Scientist: The target is an LRAT domain-containing protein from Shewanella: MNNNLKPGSLLFRSKGIVEHVGVYLGGDRVIHSSPETGVKVVLIKEFCKGKAIKVQNVEDLDVETLSTRIETIFAGSTEYCLTSRNCQHIANYLIHGTPVSPQLRWALLGGVLGSLFATYRGSNSMLYLAGGALLGCLVYSGSLKYDLLLNENEIGSAIL

The starting minibinder is: DPLYEAIAEFVLIFQAKDDDEEYEERYKKFREVYRDILKYYEEKGDKPRISSLRRLMRHARRAYREFRRRVRRRNA

Here is the predicted structure of the unmutated complex.
């Protein structure tokens, strides 16, 4: 089985109940957007933070398209924004051309449904909103299919 | 695939957009990496990779010219 990471692959690291995503660029480099730094190229070890990573391979990344998308990202704001420039918005834009966050969409749907349920029961809508959003995130995380799982000690061989 | 090492260096140029000295240093480094990787693919005869690398260089060069125009406007 070939455990080598392909450049352009999506890398996922669990961050509690949410998934943090970046795009593998080759060598030991990953581009991602984080609340601490916004859009930045980091070492894959820094991206992993001692945790396992989950990989989705992406076929044939066109250099011209990728270069243009990189230029577009850095022409605008690179600051992290939960609703418009979170890690999934950036990764999805780079790979698929659409700056969307499926995780946020599932969390919003769950929160709305939770809030409606609280209204039906006459309960505290904020608690049900939060619980629904958490469940939405869990549904998203459970729906993901990965091509490869790499523990921290496997990363060195996977990037060779 | 060394091409993606060139892409990573390309991104690092734009990451330096707010620091003129760093931008110059990153562009210079990218050119060095470009030359080394171009030589590698020329020795292998990999025409598609050579073409991709030259397109990447054209993008970097255009962006560098725009960077230099911005620097001149700030200093005028």
């Amino acid at each position: 089985m070939n455990n080598n990471l392909k450049p352009g692959s999506l890398l996922f690291r669990s961050k509690g109940i949410v998934e943090h995503v970046g795009v593998y660029l080759g060598g030991d480099r990953v581009i991602h957007s984080s609340p601490e730094t916004g859009v930045k190229v980091v070492l894959i070890k820094e991206f992993c933070k001692g945790k396992a990573i989950k990989v989705q391979n992406v076929e044939d990344l066109d250099v011209e398209t990728l270069s243009t998308r990189i230029e577009t990202i850095f022409a605008g704001s690179t600051e992290y924004c939960l609703t418009s420039r979170n890690c999934q918005h950036i990764a999805n834009y780079l790979i698929h051309g659409t700056p969307v966050s499926p995780q946020l969409r599932w969390a919003l749907l769950g929160g709305v449904l939770g809030s409606l349920f609280a209204t039906y029961r006459g309960s505290n809508s904020m608690l049900y909103l939060a619980g629904g959003a958490l469940l939405g995130c869990l549904v998203y995380s459970g729906s993901l299919k990965y091509d490869l799982l790499l523990n921290e000690n496997e990363i060195g061989s996977a990037i060779l | 695939d060394p091409l993606y090492e060139a892409i990573a260096e390309f991104v690092l140029i734009f990451q330096a957009k707010d620091d003129d000295e760093e931008y110059e240093e990153r562009y210079k480094k990218f050119r060095e990496v470009y030359r080394d990787i171009l030589k590698y693919y020329e020795e292998k005869g990999d025409k598609p990779r050579i073409s991709s690398l030259r397109r990447l260089m054209r993008h970097a060069r255009r962006a560098y010219r725009e960077f230099r125009r911005r620097v001149r406007r700030r200093n005028a």

Colleague: All structures and changes in binding here are predictions, not measurements.

Scientist: The first round makes I7G/F14M/K17E in the binder. I7 touches target V63 and L66, F14 meets E71 and F74, and K17 hydrogen-bonds to the backbone of F74 and G76. What happens?

Colleague: By the model, it is far less likely to bind than the start, our reference. No reliable pose emerges. Glycine removes a hydrophobic side chain and may weaken the first helix, though any of the three could be responsible.

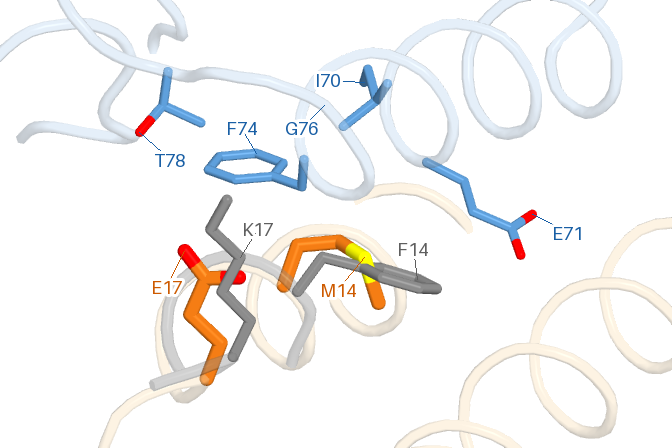
F14M/K17E near target E71, F74 and G76, with old side chains gray, new ones orange and target residues blue. Dashes in these pictures mark polar contacts in a single prediction; some don't hold up in repeat predictions, and the text doesn't count them.

Scientist: And K39R/Y64R, where neither binder residue has a lasting target contact?

Colleague: The predicted chance of binding is about the same, so the reference stays. Neither arginine engages the target. K17's backbone hydrogen bonds disappear, suggesting they are dispensable.

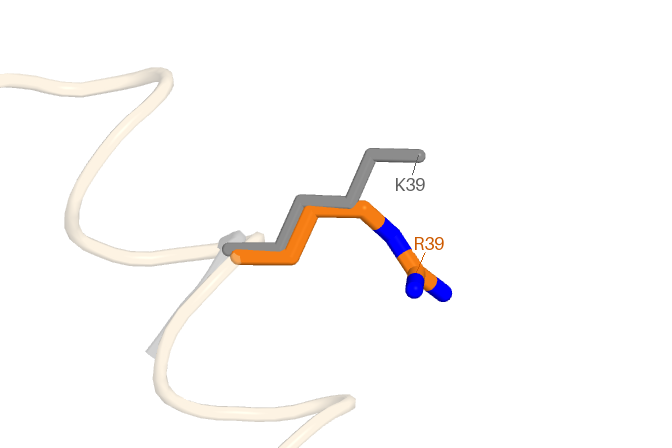
K39R, with no target residue close enough to draw.

Scientist: Next is I7L/E9L/F14K. I7 and F14 have their original contacts, and E9 forms a salt bridge with target R29.

Colleague: The model sees no real change, and we keep the reference. L7 extends to target S67 and I70, K14 still lies against F74, and L9 gives up the bridge. Either these changes matter little, or gains offset losses.

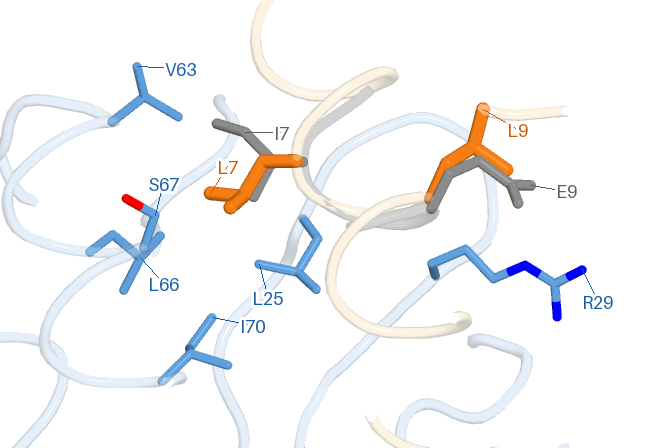
I7L/E9L with target R29, V63, L66, S67 and I70.

Scientist: What about Y4R/L12F? Y4 rests on target P7, and L12 on V41.

Colleague: Binding becomes much less likely, and the model cannot place the binder with confidence. Arginine may suit a nonpolar contact poorly, or phenylalanine may be too bulky.

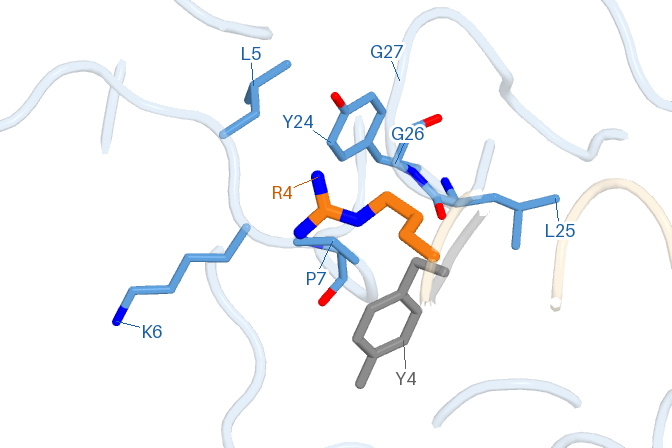
Y4R overlaid on the reference pose, near target P7 and L25.

Scientist: Then Q15L/R62W. Q15 touches target K40 and hydrogen-bonds to V41's backbone, while R62 pairs with E71.

Colleague: This is also far less likely to bind, by the model, with no dependable pose. Leucine's side chain cannot hydrogen-bond and tryptophan has no charge, so both polar links are presumably lost.

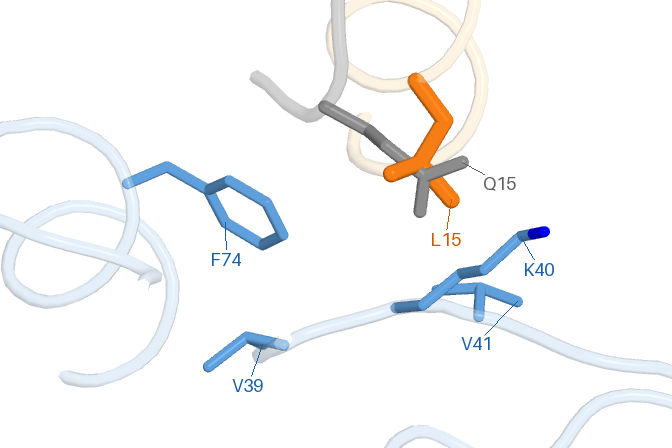
Q15L beside target K40 and V41.

Scientist: How does F10Y/K17L fare? F10 lies against target S67, I70 and E71, and K17 bonds to the backbone around F74.

Colleague: Predicted binding is less likely, and the pose is uncertain. Since K17's bonds seemed dispensable, I suspect tyrosine's hydroxyl fits poorly, but this pair cannot establish that.

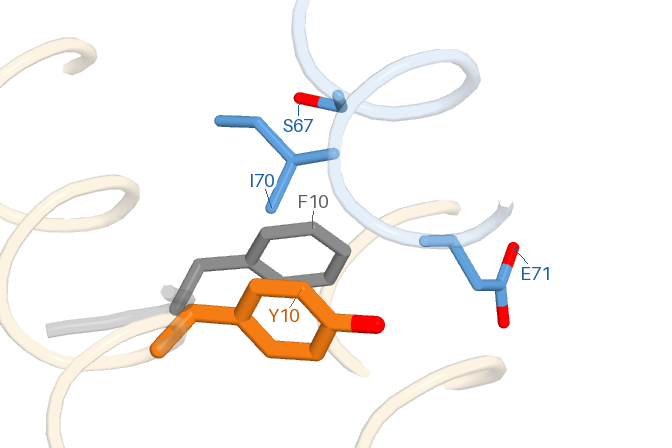
F10Y beside target S67, I70 and E71.

Scientist: Now S52A/L56F, in the binder's third helix. Both old residues touch target V63.

Colleague: The model rates it far more likely to bind, and it becomes the reference. The pose shifts: F56 settles against target S67, I70 and E71, while A52 only grazes E64 and S67. Binder Y4 gains a hydrogen bond to P7's backbone and contact with G8 and L25. The broad ring plausibly covers the target helix better, though A52 may contribute.

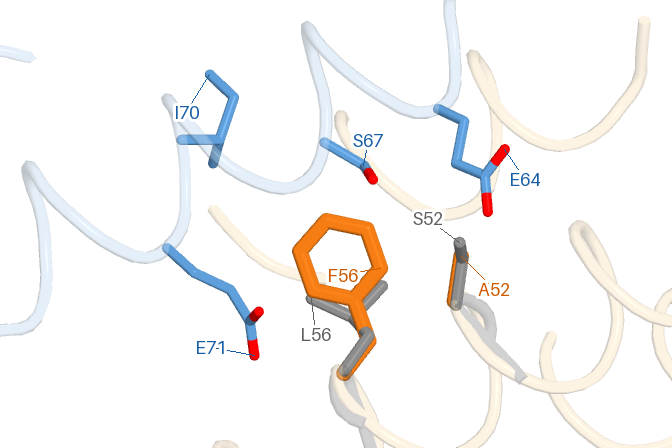
S52A/L56F near target E64, S67, I70 and E71, with the earlier binder overlaid on the variant's pose.

Scientist: From there, R55N/F56Y? R55 hydrogen-bonds to target S67 and T68 and forms a salt bridge with E71, which F56 also touches.

Colleague: The predicted likelihood of binding drops sharply. N55 hardly reaches E71. Y56 hydrogen-bonds to S67's backbone but leaves I70, and binder Y4 loses its bond to P7. One new hydrogen bond apparently cannot replace arginine's network and the hydrophobic contact.

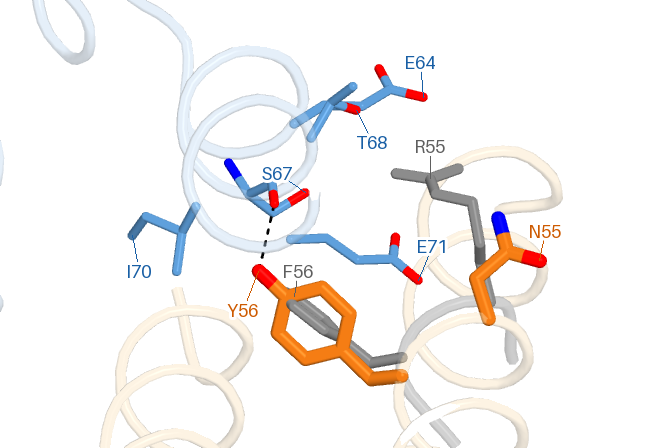
R55N/F56Y with target S67, T68, I70 and E71.

Scientist: Take V11I/R55I. V11 sits among target I31, K40, V41 and F74, and R55 has that same polar network.

Colleague: It is less likely to bind, by the model. In a shifted pose, I11 adds target L25 and I70 but leaves K40, and I55 touches only E64. Losing arginine's polar bonds probably outweighs any extra packing.

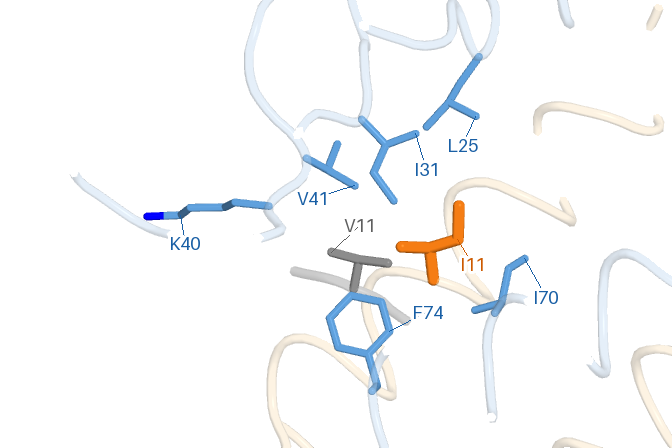
V11I among target L25, I31, V41, I70 and F74.

Scientist: What of F14L/F56L/H59E? F14 touches target F74, F56 covers S67, I70 and E71, and H59 meets E71 and A75.

Colleague: The model makes binding much less likely. L14 keeps F74, but L56 merely brushes the helix, and E59 puts a negative charge near target E71. Repulsion and thinner packing could both contribute.

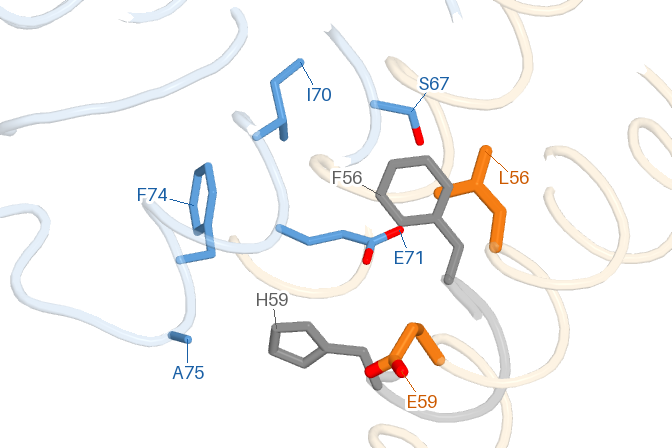
F56L/H59E with target S67, I70, E71 and A75.

Scientist: And V11A/P48N? V11 occupies the patch around target V41 and F74, while P48 skims E64.

Colleague: That is far less likely to bind in the prediction. The pose moves, A11 touches only target I70, and N48 makes no stable contact. Alanine seems too small to fill valine's place.

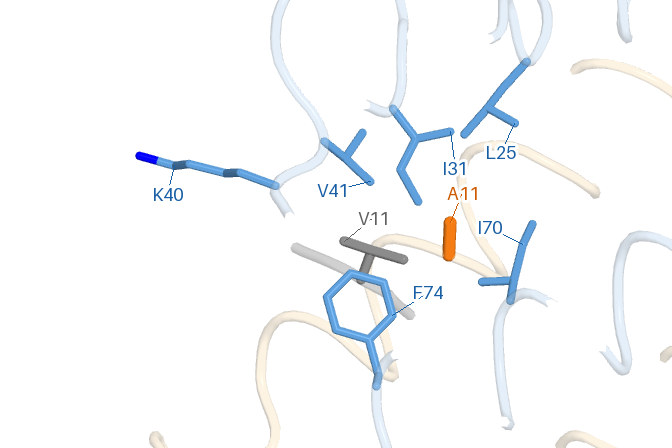
V11A near target I31, V41, I70 and F74.

Scientist: Next, D1S/A8I/P48G. A8 touches target R29, while D1 and P48 lightly contact V63 and E64, respectively.

Colleague: This one is more likely to bind, by the model, and takes over as the reference. I8 reaches target L25 as well as R29, while S1 and G48 remain peripheral. Binder H59 gains a hydrogen bond to F74's backbone, and E9 loses its bridge to R29. Isoleucine's added packing is a plausible explanation, though it isn't isolated.

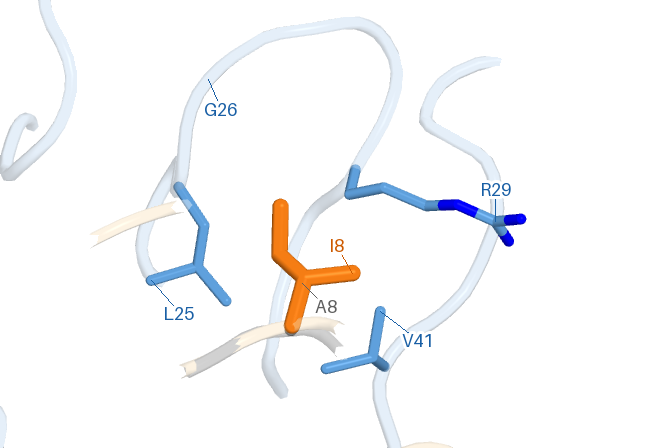
A8I beside target L25 and R29.

Scientist: How about L3V/Y4M? L3 touches target V63. Y4 bonds to P7's backbone and nestles against P7, L25, V63 and L66.

Colleague: Its modelled chance of binding falls steeply. V3 makes only glancing contact, and M4 keeps L25, V63 and L66 but loses P7. Binder I7 also leaves L25 and L66, so this end of the helix seems to loosen.

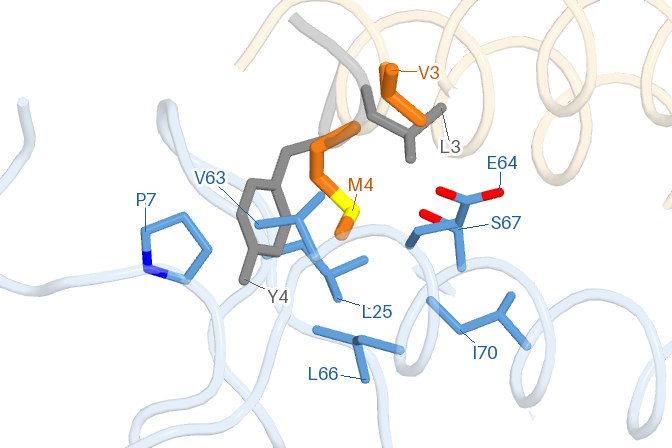
L3V/Y4M with target P7, L25, V63 and L66.

Scientist: Then Y4F/I7L/F56L. Y4 is as before, I7 touches target L25, L66, S67 and I70, and F56 covers S67, I70 and E71.

Colleague: Binding is predicted to be less likely. The pose shifts, and F4, lacking the hydroxyl, keeps only target P7 and V63, without the hydrogen bond. L7 trades L25 and I70 for V63, and L56 scarcely meets S67. I7L was tolerated in an earlier combination, which points toward the other two.

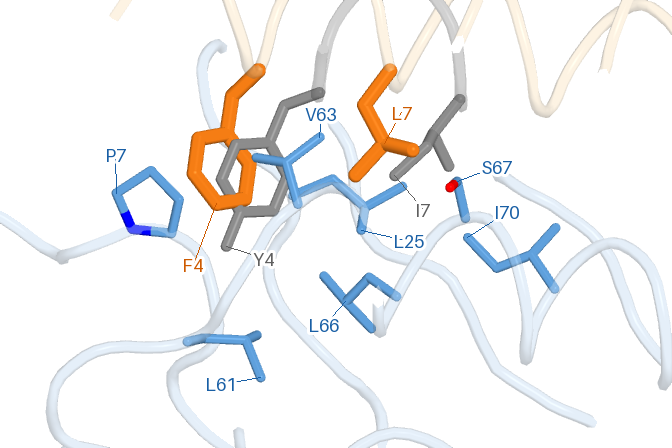
Y4F/I7L with target P7, L25, V63, L66 and I70.

Scientist: What does L12E/E25R do? L12 only grazes target R29 and V41, and binder E25 has no regular contact.

Colleague: The model finds it more likely to bind, making it the new reference. E12 forms a salt bridge with target R29, and binder R26 no longer sits near that like charge. R25 makes no lasting contact, so better charge pairing at R29 is the likely reason.

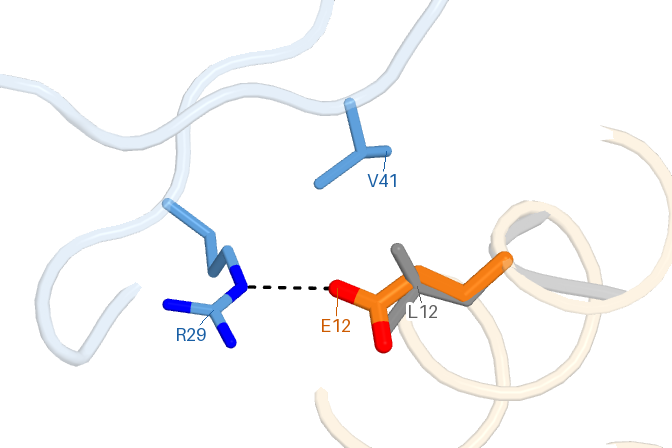
L12E beside target R29 and V41.

Scientist: And I8A/R26F? I8 rests on target L25 and R29, while binder R26 has no persistent contact.

Colleague: By the model, it is much less likely to bind, with no trustworthy pose. Lost isoleucine packing may matter, but earlier designs docked with A8, so F26 could share the blame. The contacts don't settle it.

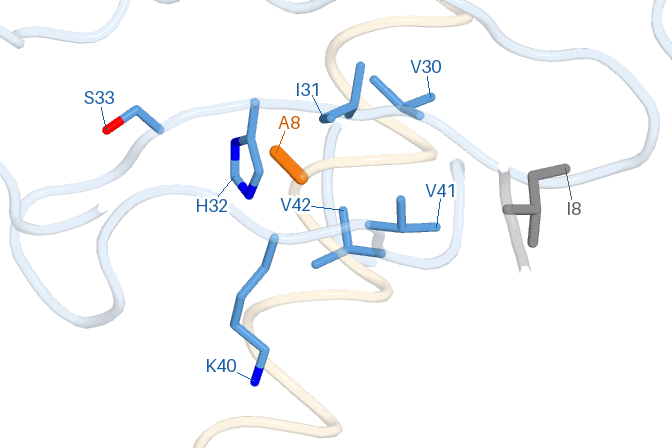
I8A overlaid on the reference pose, near target I31, K40 and V41.

Scientist: What about E12K/F56Q? E12 pairs with target R29, and F56 lies on S67 and E71.

Colleague: The predicted chance of binding is far lower. K12 puts a positive charge beside R29. Q56 hydrogen-bonds to S67 and E71, but binder H59 loses its bond to E71. Repulsion and the missing ring probably outweigh the new bonds.

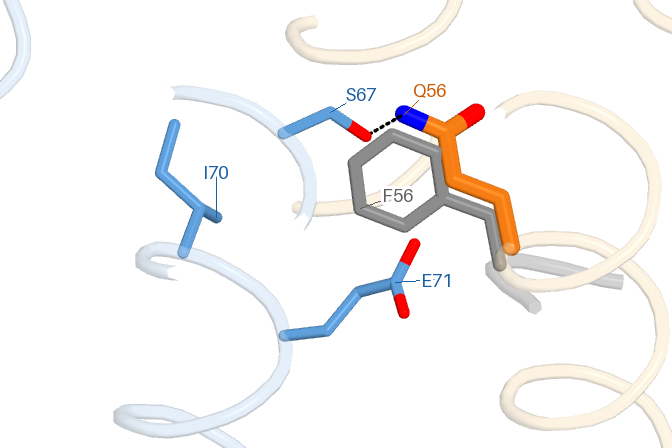
F56Q with target S67, I70 and E71.

Scientist: Which design comes out best overall?

Colleague: The one carrying S52A/L56F, D1S/A8I/P48G and L12E/E25R. It has a confident predicted interface and is far more likely to bind than the start, by the model. Its sequence is: SPLYEAIIEFVEIFQAKDDDEEYERRYKKFREVYRDILKYYEEKGDKGRISALRRFMRHARRAYREFRRRVRRRNA

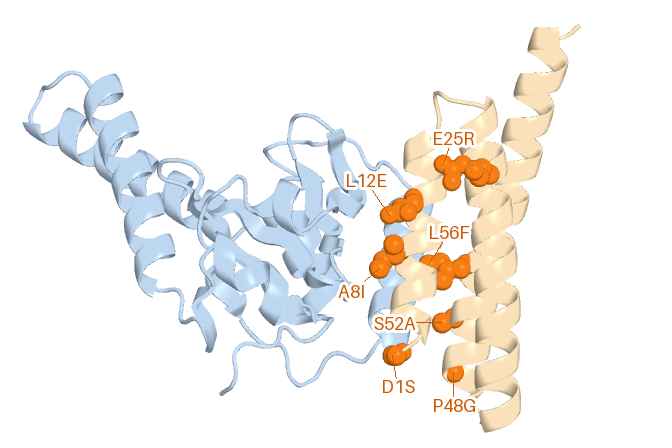
The final complex, with the target pale blue, the binder pale orange and side chains that differ from the start as orange spheres.

Scientist: So what does this target want from a binder?

Colleague: The predictions favor a largely hydrophobic first helix with polar links at its edges. Tyrosine at binder position 4 both packs and hydrogen-bonds at target P7. Branched nonpolar residues at 3, 7, 8 and 11 cover target L25, V41, V63, L66 and I70, while F10 and F14 meet F74. An acid at 12 complements target R29, and Q15 bonds to V41's backbone.

On the third helix, they favor phenylalanine at 56 against target S67 and E71, flanked by R55 for a salt bridge and H59 for a hydrogen bond to E71.

They disfavor a positive charge beside target R29, a negative one beside E71, shrinking binder positions 7, 8 or 11, and replacing Y4, R55 or F56. Since the substitutions all come in groups, each single-position preference remains an inference.